# A nanobody against D,D-heptose 1,7-bisphosphate phosphatase

The surface this nanobody covers on bacterial D,D-heptose 1,7-bisphosphate phosphatase is a patchwork of loops, strands and helices, mixing hydrophobic and charged side chains. All structures and binding effects described here are computed, not measured.

Target sequence: MKNKAVFFDRDGTILEMVYNEETEIIDSPSRPNEVRLSPGSIDVLKQLKSLGYLLVLISNQPGIGIKKLTEQNFEKIRRKFNEELEKGGVKLEKEYYCFHHPFAQIEEYRKKCNCRKPGIKFFKDAEEEFNIDLSKSWAIGDGVNDILAGDKAGTKTILIANLLESAYLSIIEDKLKGVKPDFIVKKPKEIISIIRE

Starting nanobody: EVQLVESGGGLVQPGGSLRLSCAASGYNLSKAIMGWYRQAPGKGREFVAAIYVGDRTNYADSVKGRFTISRDNSKNTVYLQMNSLRAEDTAVYYCAAVIGPNGDTEYWGQGTQVTVSS

In silico complex, binder last:
Amino acid sequence: MKNKAVFFDRDGTILEMVYNEETEIIDSPSRPNEVRLSPGSIDVLKQLKSLGYLLVLISNQPGIGIKKLTEQNFEKIRRKFNEELEKGGVKLEKEYYCFHHPFAQIEEYRKKCNCRKPGIKFFKDAEEEFNIDLSKSWAIGDGVNDILAGDKAGTKTILIANLLESAYLSIIEDKLKGVKPDFIVKKPKEIISIIRE
Amino acid sequence: EVQLVESGGGLVQPGGSLRLSCAASGYNLSKAIMGWYRQAPGKGREFVAAIYVGDRTNYADSVKGRFTISRDNSKNTVYLQMNSLRAEDTAVYYCAAVIGPNGDTEYWGQGTQVTVSS
């Protein structure tokens, strides 16, 4: 019997984005004191677990390579994120991070890979490690790459359309190139009503 | 729709100069990472240069001191000034723009040919 999973992004999905005053964009946290779980995310994750889903994180994290944050701050953010989940009674089955980016300043992080979403290596790794039926599983995120990866991997997909710039929303539609999320939600609690069906 | 259009390629003698331009439309790229890759015949694409938010720059070792990346935000355009060109600089040059949280969205141009030949 195969397991079912929810694959989710971290930033903008279960972790709040922050406004970066230097770059003037809403982006992922760069310091541990910026770590805040999205409202309602703990309850959703607990309910997904109670419905029998494995909880798996797949996140593109190019910040080290583009020198947006240090390795030390990345690790502090990761620890703080997991501390906040533990306080809420949530434990993830696995966390996969891809550090690559084609414009990373650090050459080791500039290499071509299959793990940076929309690449699906980590979906396949999780499928093998945890005996997951991807067709009964979900990919959930706030960005184009989450939807494209989930679709390519054969999962069902949910786009969280929350605190995005209106101009960036038009970019999302353009980059999807006719690939449609199976569902679009504005609040995390809507996820449960979709998946329970 | 975001579009990137490269121009300024051509045939040049060794030691010569060219200035490539990449004009963007459909989105304000003043907060984007912009950059150049190139692909020589029979080879994979290789990194050339990038300009980051805050105008930090990065160059491949093979072009440092000869190439300069810059941008003009009022024209939504990035430039690559290529001096002291060598035969090994012959390639198709592709402009790219990287936008969104964690640089999660990439746009690539169609490329412009640079040929360095006697």

Numbering is sequential along each chain, with no antibody scheme applied. Every mutation is in the binder, and each design is compared with the template, the best design so far.

## 1. Position 52

Swapping in leucine in place of Tyr52, in CDR2, leaves a weaker predicted binder. Tyrosine hydrogen-bonds to the backbone of the target's Phe103 and lies against its Gln105. Leucine cannot make that bond and only grazes the target's Lys67 and Gln105. Nearby framework contacts also rearrange, so the cost may extend beyond the missing hydroxyl.

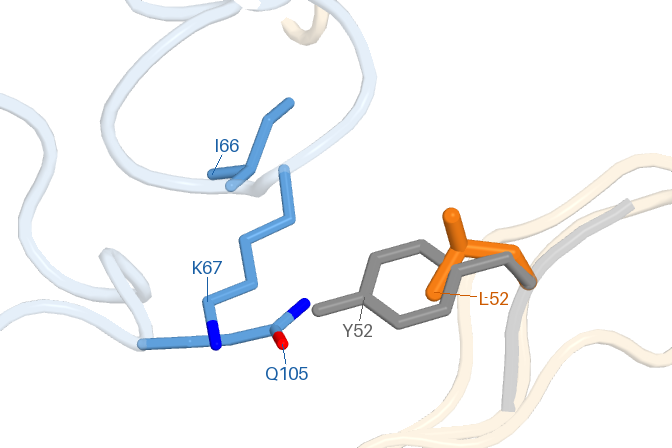
Leucine (orange) in place of Tyr52 (gray), with the old binder laid onto the new pose and target Ile66, Lys67 and Gln105 in blue. Dashes in these pictures mark polar contacts in a single prediction; a bond that most other predictions lack is treated as absent in the text.

## 2. Position 58

With leucine in place of Asn58, also in CDR2, the complex is predicted to form about as readily. Both side chains rest against the target's Gln105, a contact that apparently does not need an amide.

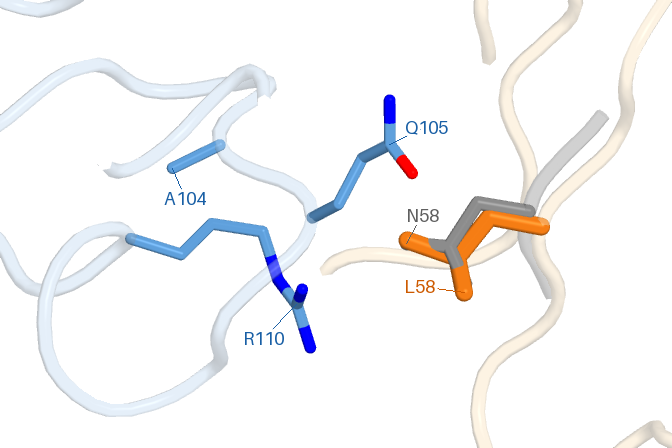
Leucine in place of Asn58, near target Ala104, Gln105 and Arg110.

## 3. Position 98

Carrying tyrosine in place of Val98, in CDR3, the binder improves in predicted binding. Valine touches the target's His101 and Phe103; the ring also reaches Pro102, and probably covers this loop more fully. Meanwhile, the salt bridge to the target's Arg116 passes from the binder's Glu106 to its Asp104. This design becomes the template.

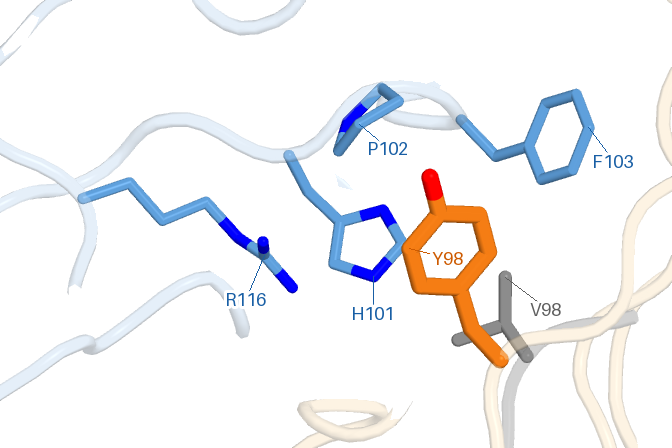
Tyrosine in place of Val98, with target His101, Pro102, Phe103 and Arg116.

## 4. Position 58

Predicted binding remains comparable with tyrosine in place of Asn58. The ring leans on the target's Gln105 as asparagine does, while the binder's Tyr52 and Arg56 lose hydrogen bonds to that residue. The template keeps asparagine.

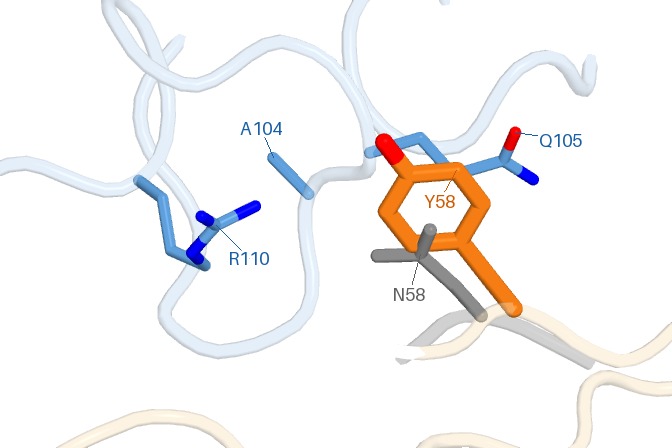
Tyrosine in place of Asn58, beside target Ala104, Gln105 and Arg110.

## 5. Position 99

Substituting valine in place of Ile99, in CDR3, should leave an equally good binder. Isoleucine only brushes the target's Ile171, and the shorter valine has no persistent contact, so there seems little to lose.

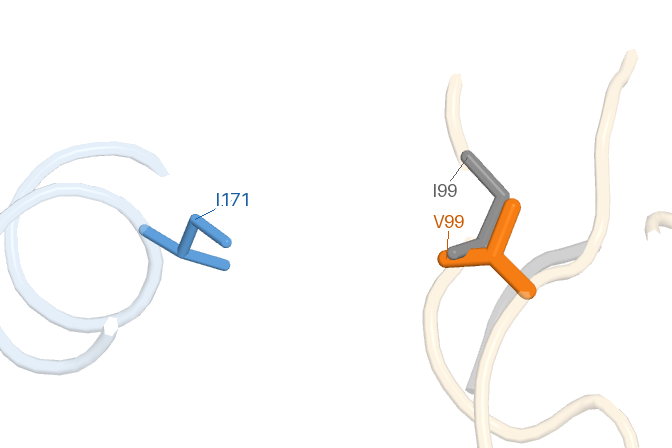
Valine in place of Ile99, near target Ile171.

## 6. Positions 27 and 104

With histidine in place of Tyr27 and glutamate in place of Asp104, the modelled complex forms about as readily. In CDR1, histidine preserves the contact with the target's Ile171. In CDR3, the longer acid trades the salt bridge with the target's Arg116 for hydrogen bonds to its Asn60 and Asn145, but approaches the like charge of its Asp146. These effects may cancel.

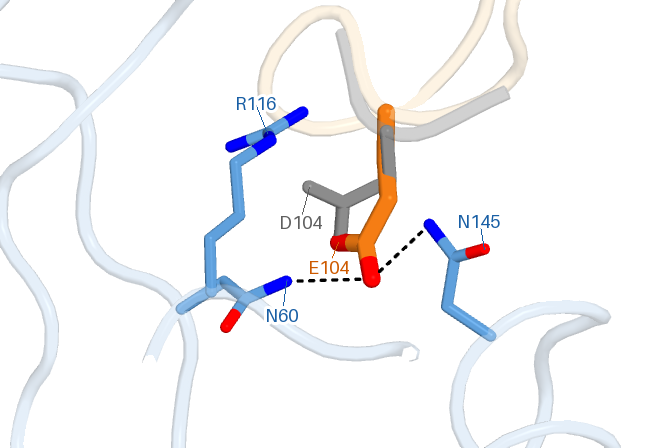
Glutamate in place of Asp104, with target Asn60, Arg116 and Asn145.

## 7. Position 104

Carrying asparagine in place of Asp104, the binder is essentially unchanged in predicted binding. The neutral amide gives up the salt bridge to the target's Arg116, while the backbone still bonds to its Asn145. The charge looks dispensable.

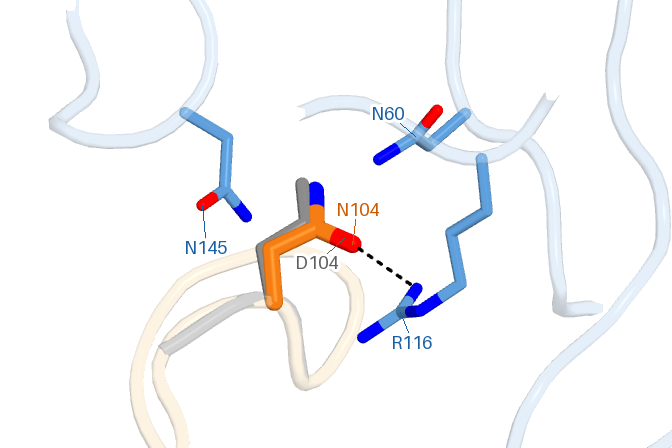
Asparagine in place of Asp104, with target Asn60, Arg116 and Asn145.

## 8. Position 107

Computed binding stays similar with leucine in place of Tyr107, at the end of CDR3. Tyrosine lies against the target's Ile171 and Lys175, which leucine scarcely reaches. The binder's Val2 and Tyr27 pick up contacts nearby, perhaps compensating.

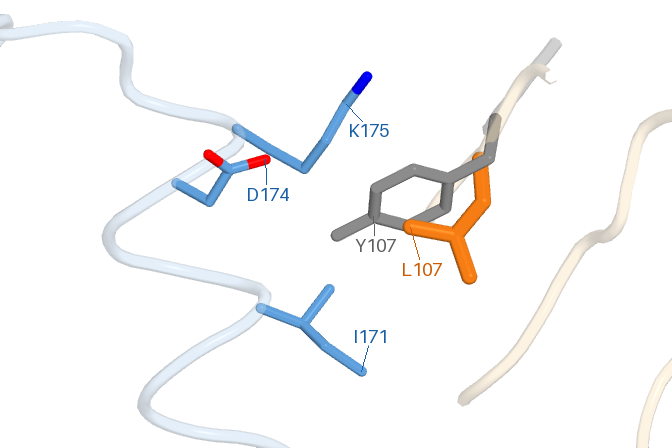
Leucine in place of Tyr107, near target Ile171, Asp174 and Lys175.

## 9. Positions 58 and 103

Swapping in tyrosine in place of Asn58 and tyrosine in place of Gly103 gives a stronger predicted binder. Tyr58 adds a hydrogen bond to the target's Gln105 as the binder's Arg56 loses one. In CDR3, Tyr103 retains glycine's backbone bonds to the target's His101 and Arg116, and sets a ring against its Ile25, Ile66 and His101.

Since Tyr58 alone makes little difference in design 4, this largely hydrophobic packing is the likelier source of the gain, though Tyr103 is not tested singly. Both mutations enter the template.

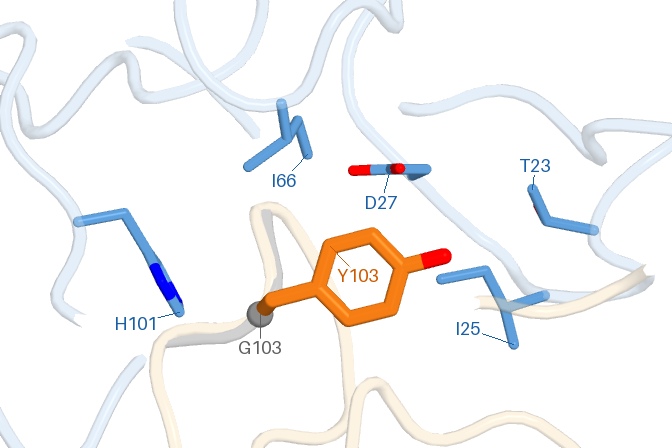
Tyrosine in place of Gly103, with target Thr23, Ile25, Asp27, Ile66 and His101.

## 10. Position 35

With alanine in place of Gly35, at the end of CDR1, the complex is predicted to form far less readily. Glycine just grazes the target's Phe103, and alanine makes no lasting contact. The binder's Tyr37 loses its packing on that ring, and its Lys31 and Ile33 lose contacts too. Even a methyl group may disturb how the surfaces seat together.

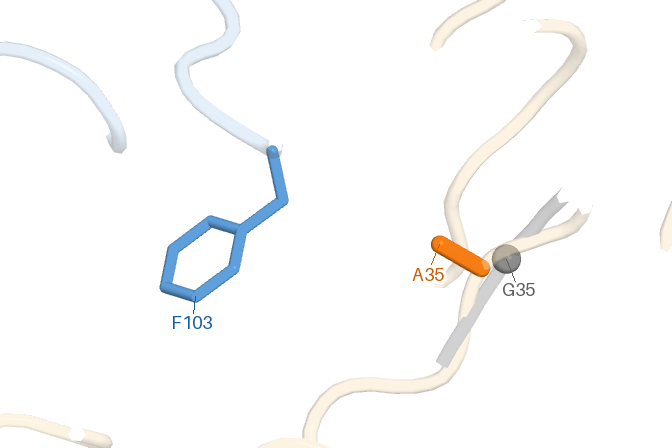
Alanine in place of Gly35, near target Phe103.

## 11. Position 35

Carrying serine in place of Gly35, the binder is severely impaired in predicted binding. Serine does press against the target's Phe103, but the binder's Phe47 loses contact with that ring and with Arg110, and its Tyr37 stops packing on the target's Pro102. Together with alanine, this suggests that the fit depends on having no side chain here.

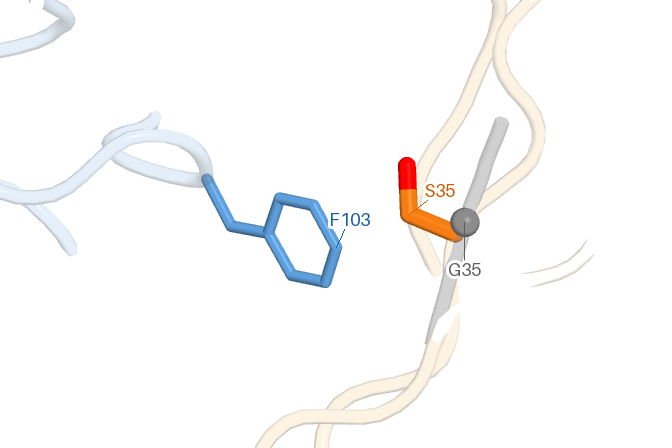
Serine in place of Gly35, beside target Phe103.

## 12. Positions 58 and 98

Predicted binding remains comparable with asparagine in place of Tyr58 and alanine in place of Tyr98. Asparagine bonds to the backbone of the target's Gln105. Alanine gives up the ring's packing and only skims the target's His101, while the binder's Glu106 regains its salt bridge to the target's Arg116. After design 3 this tolerance is surprising, and the contacts do not fully explain it. The template keeps both tyrosines.

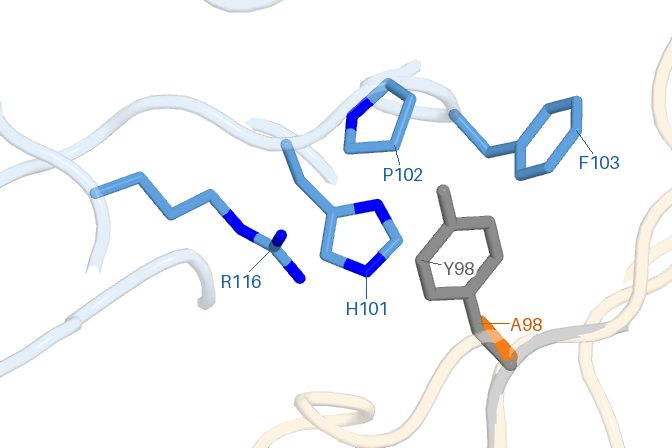
Alanine in place of Tyr98, with target His101, Pro102, Phe103 and Arg116.

## 13. Position 106

Introducing aspartate in place of Glu106, in CDR3, should leave an equally good binder. The backbone bond to the target's Lys175 persists, and the shorter acid adds a salt bridge to it. Competition from water may limit what that pair is worth.

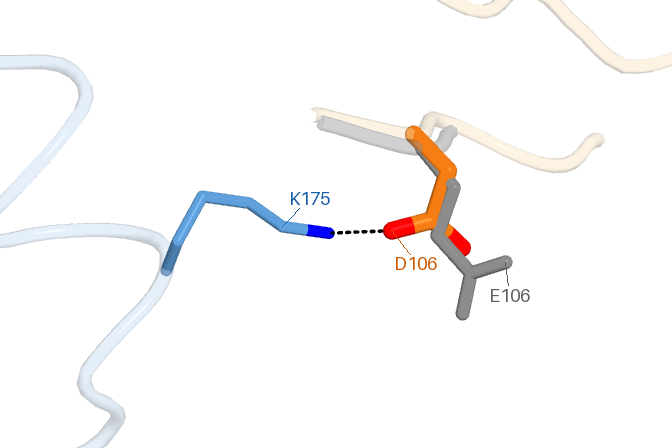
Aspartate in place of Glu106, beside target Lys175.

## 14. Positions 27 and 53

With phenylalanine in place of Tyr27 and tyrosine in place of Val53, the modelled complex forms about as readily. In CDR2, Tyr53 settles against the target's Glu22 and Thr23, which valine hardly reaches. However, the binder's Phe27, Val2 and Tyr107 all lose touch with the target's Ile171, possibly offsetting that packing.

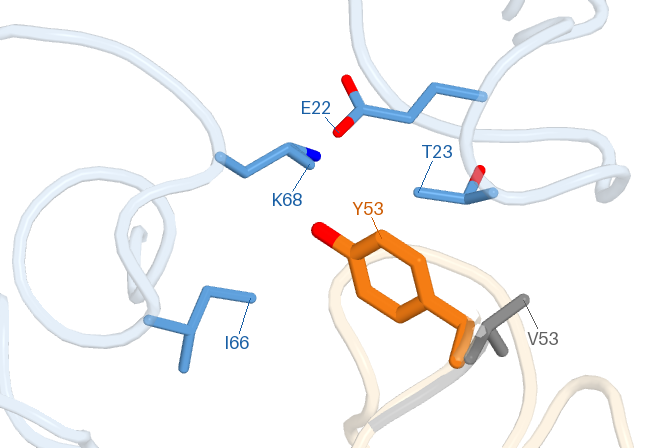
Tyrosine in place of Val53, with target Glu22, Thr23, Ile66 and Lys68.

## 15. Positions 52 and 101

Carrying serine in place of Tyr52 and histidine in place of Pro101, the binder is about unchanged in predicted binding. Serine loses tyrosine's packing and hydrogen bonds, but the binder's Tyr58 now bonds to the backbone of the target's Phe103. That may supply a backup missing in design 1. In CDR3, histidine keeps proline's contact with the target's Met17 and exchanges its Tyr168 for Asp27. The two mutations' effects cannot be separated.

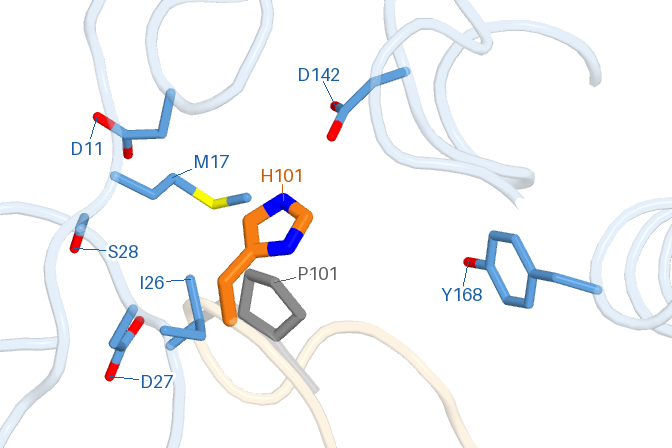
Histidine in place of Pro101, with target Asp11, Met17, Ile26, Asp27, Ser28, Asp142 and Tyr168.

## 16. Position 98

Predicted binding deteriorates with tryptophan in place of Tyr98. Both rings contact the target's His101, Pro102 and Phe103, so the contacts do not explain the loss. Since smaller residues are accommodated, the indole may simply be too bulky.

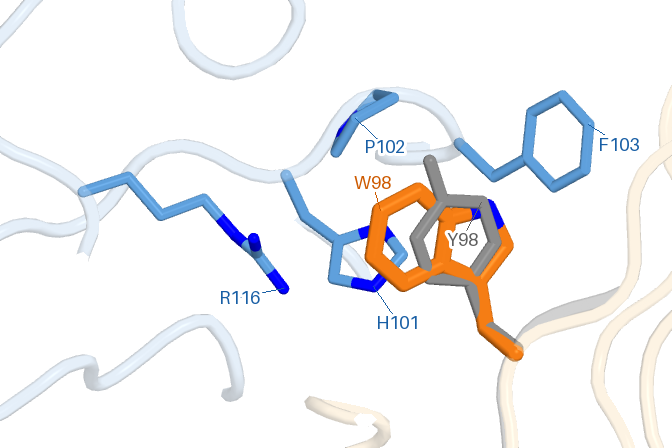
Tryptophan in place of Tyr98, with target His101, Pro102, Phe103 and Arg116.

## What this target wants

The best overall is design 9, with tyrosines at 58, 98 and 103. It is predicted to bind far better than the starting nanobody, and its interface is modelled with confidence.

Final sequence: EVQLVESGGGLVQPGGSLRLSCAASGYNLSKAIMGWYRQAPGKGREFVAAIYVGDRTYYADSVKGRFTISRDNSKNTVYLQMNSLRAEDTAVYYCAAYIGPNYDTEYWGQGTQVTVSS

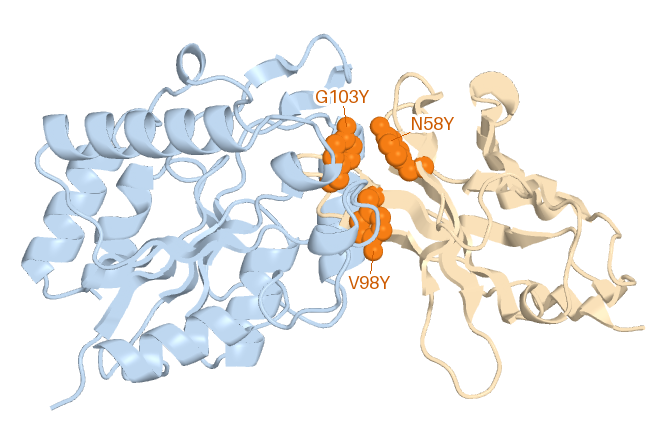
The final complex, with the target pale blue, the binder pale orange and side chains that differ from the start as orange spheres.

The predictions favor a close, largely aromatic fit around the target's His101 to Gln105 loop. The binder's Ile33, Tyr37, Phe47, Ala50, Ala96 and Tyr98 surround the target's Phe103, with glycine at 35 apparently leaving it room. Tyrosine is favored over valine at 98, although alanine passes in one combination. Tyrosine also suits 52, where it bonds to the loop's backbone, and probably 103, where it reaches the target's Ile25 and Ile66.

CDR3 adds hydrogen bonds through the backbone of 102 to 104 and through the side chains of Asn102 and Thr105, the latter two never varied. Positions 58, 99, 104, 106 and 107 tolerate the alternatives tried, and adding or removing a salt bridge changes little. The predictions argue against tryptophan at 98, leucine at 52 without other support and, most strongly, even a small side chain at 35.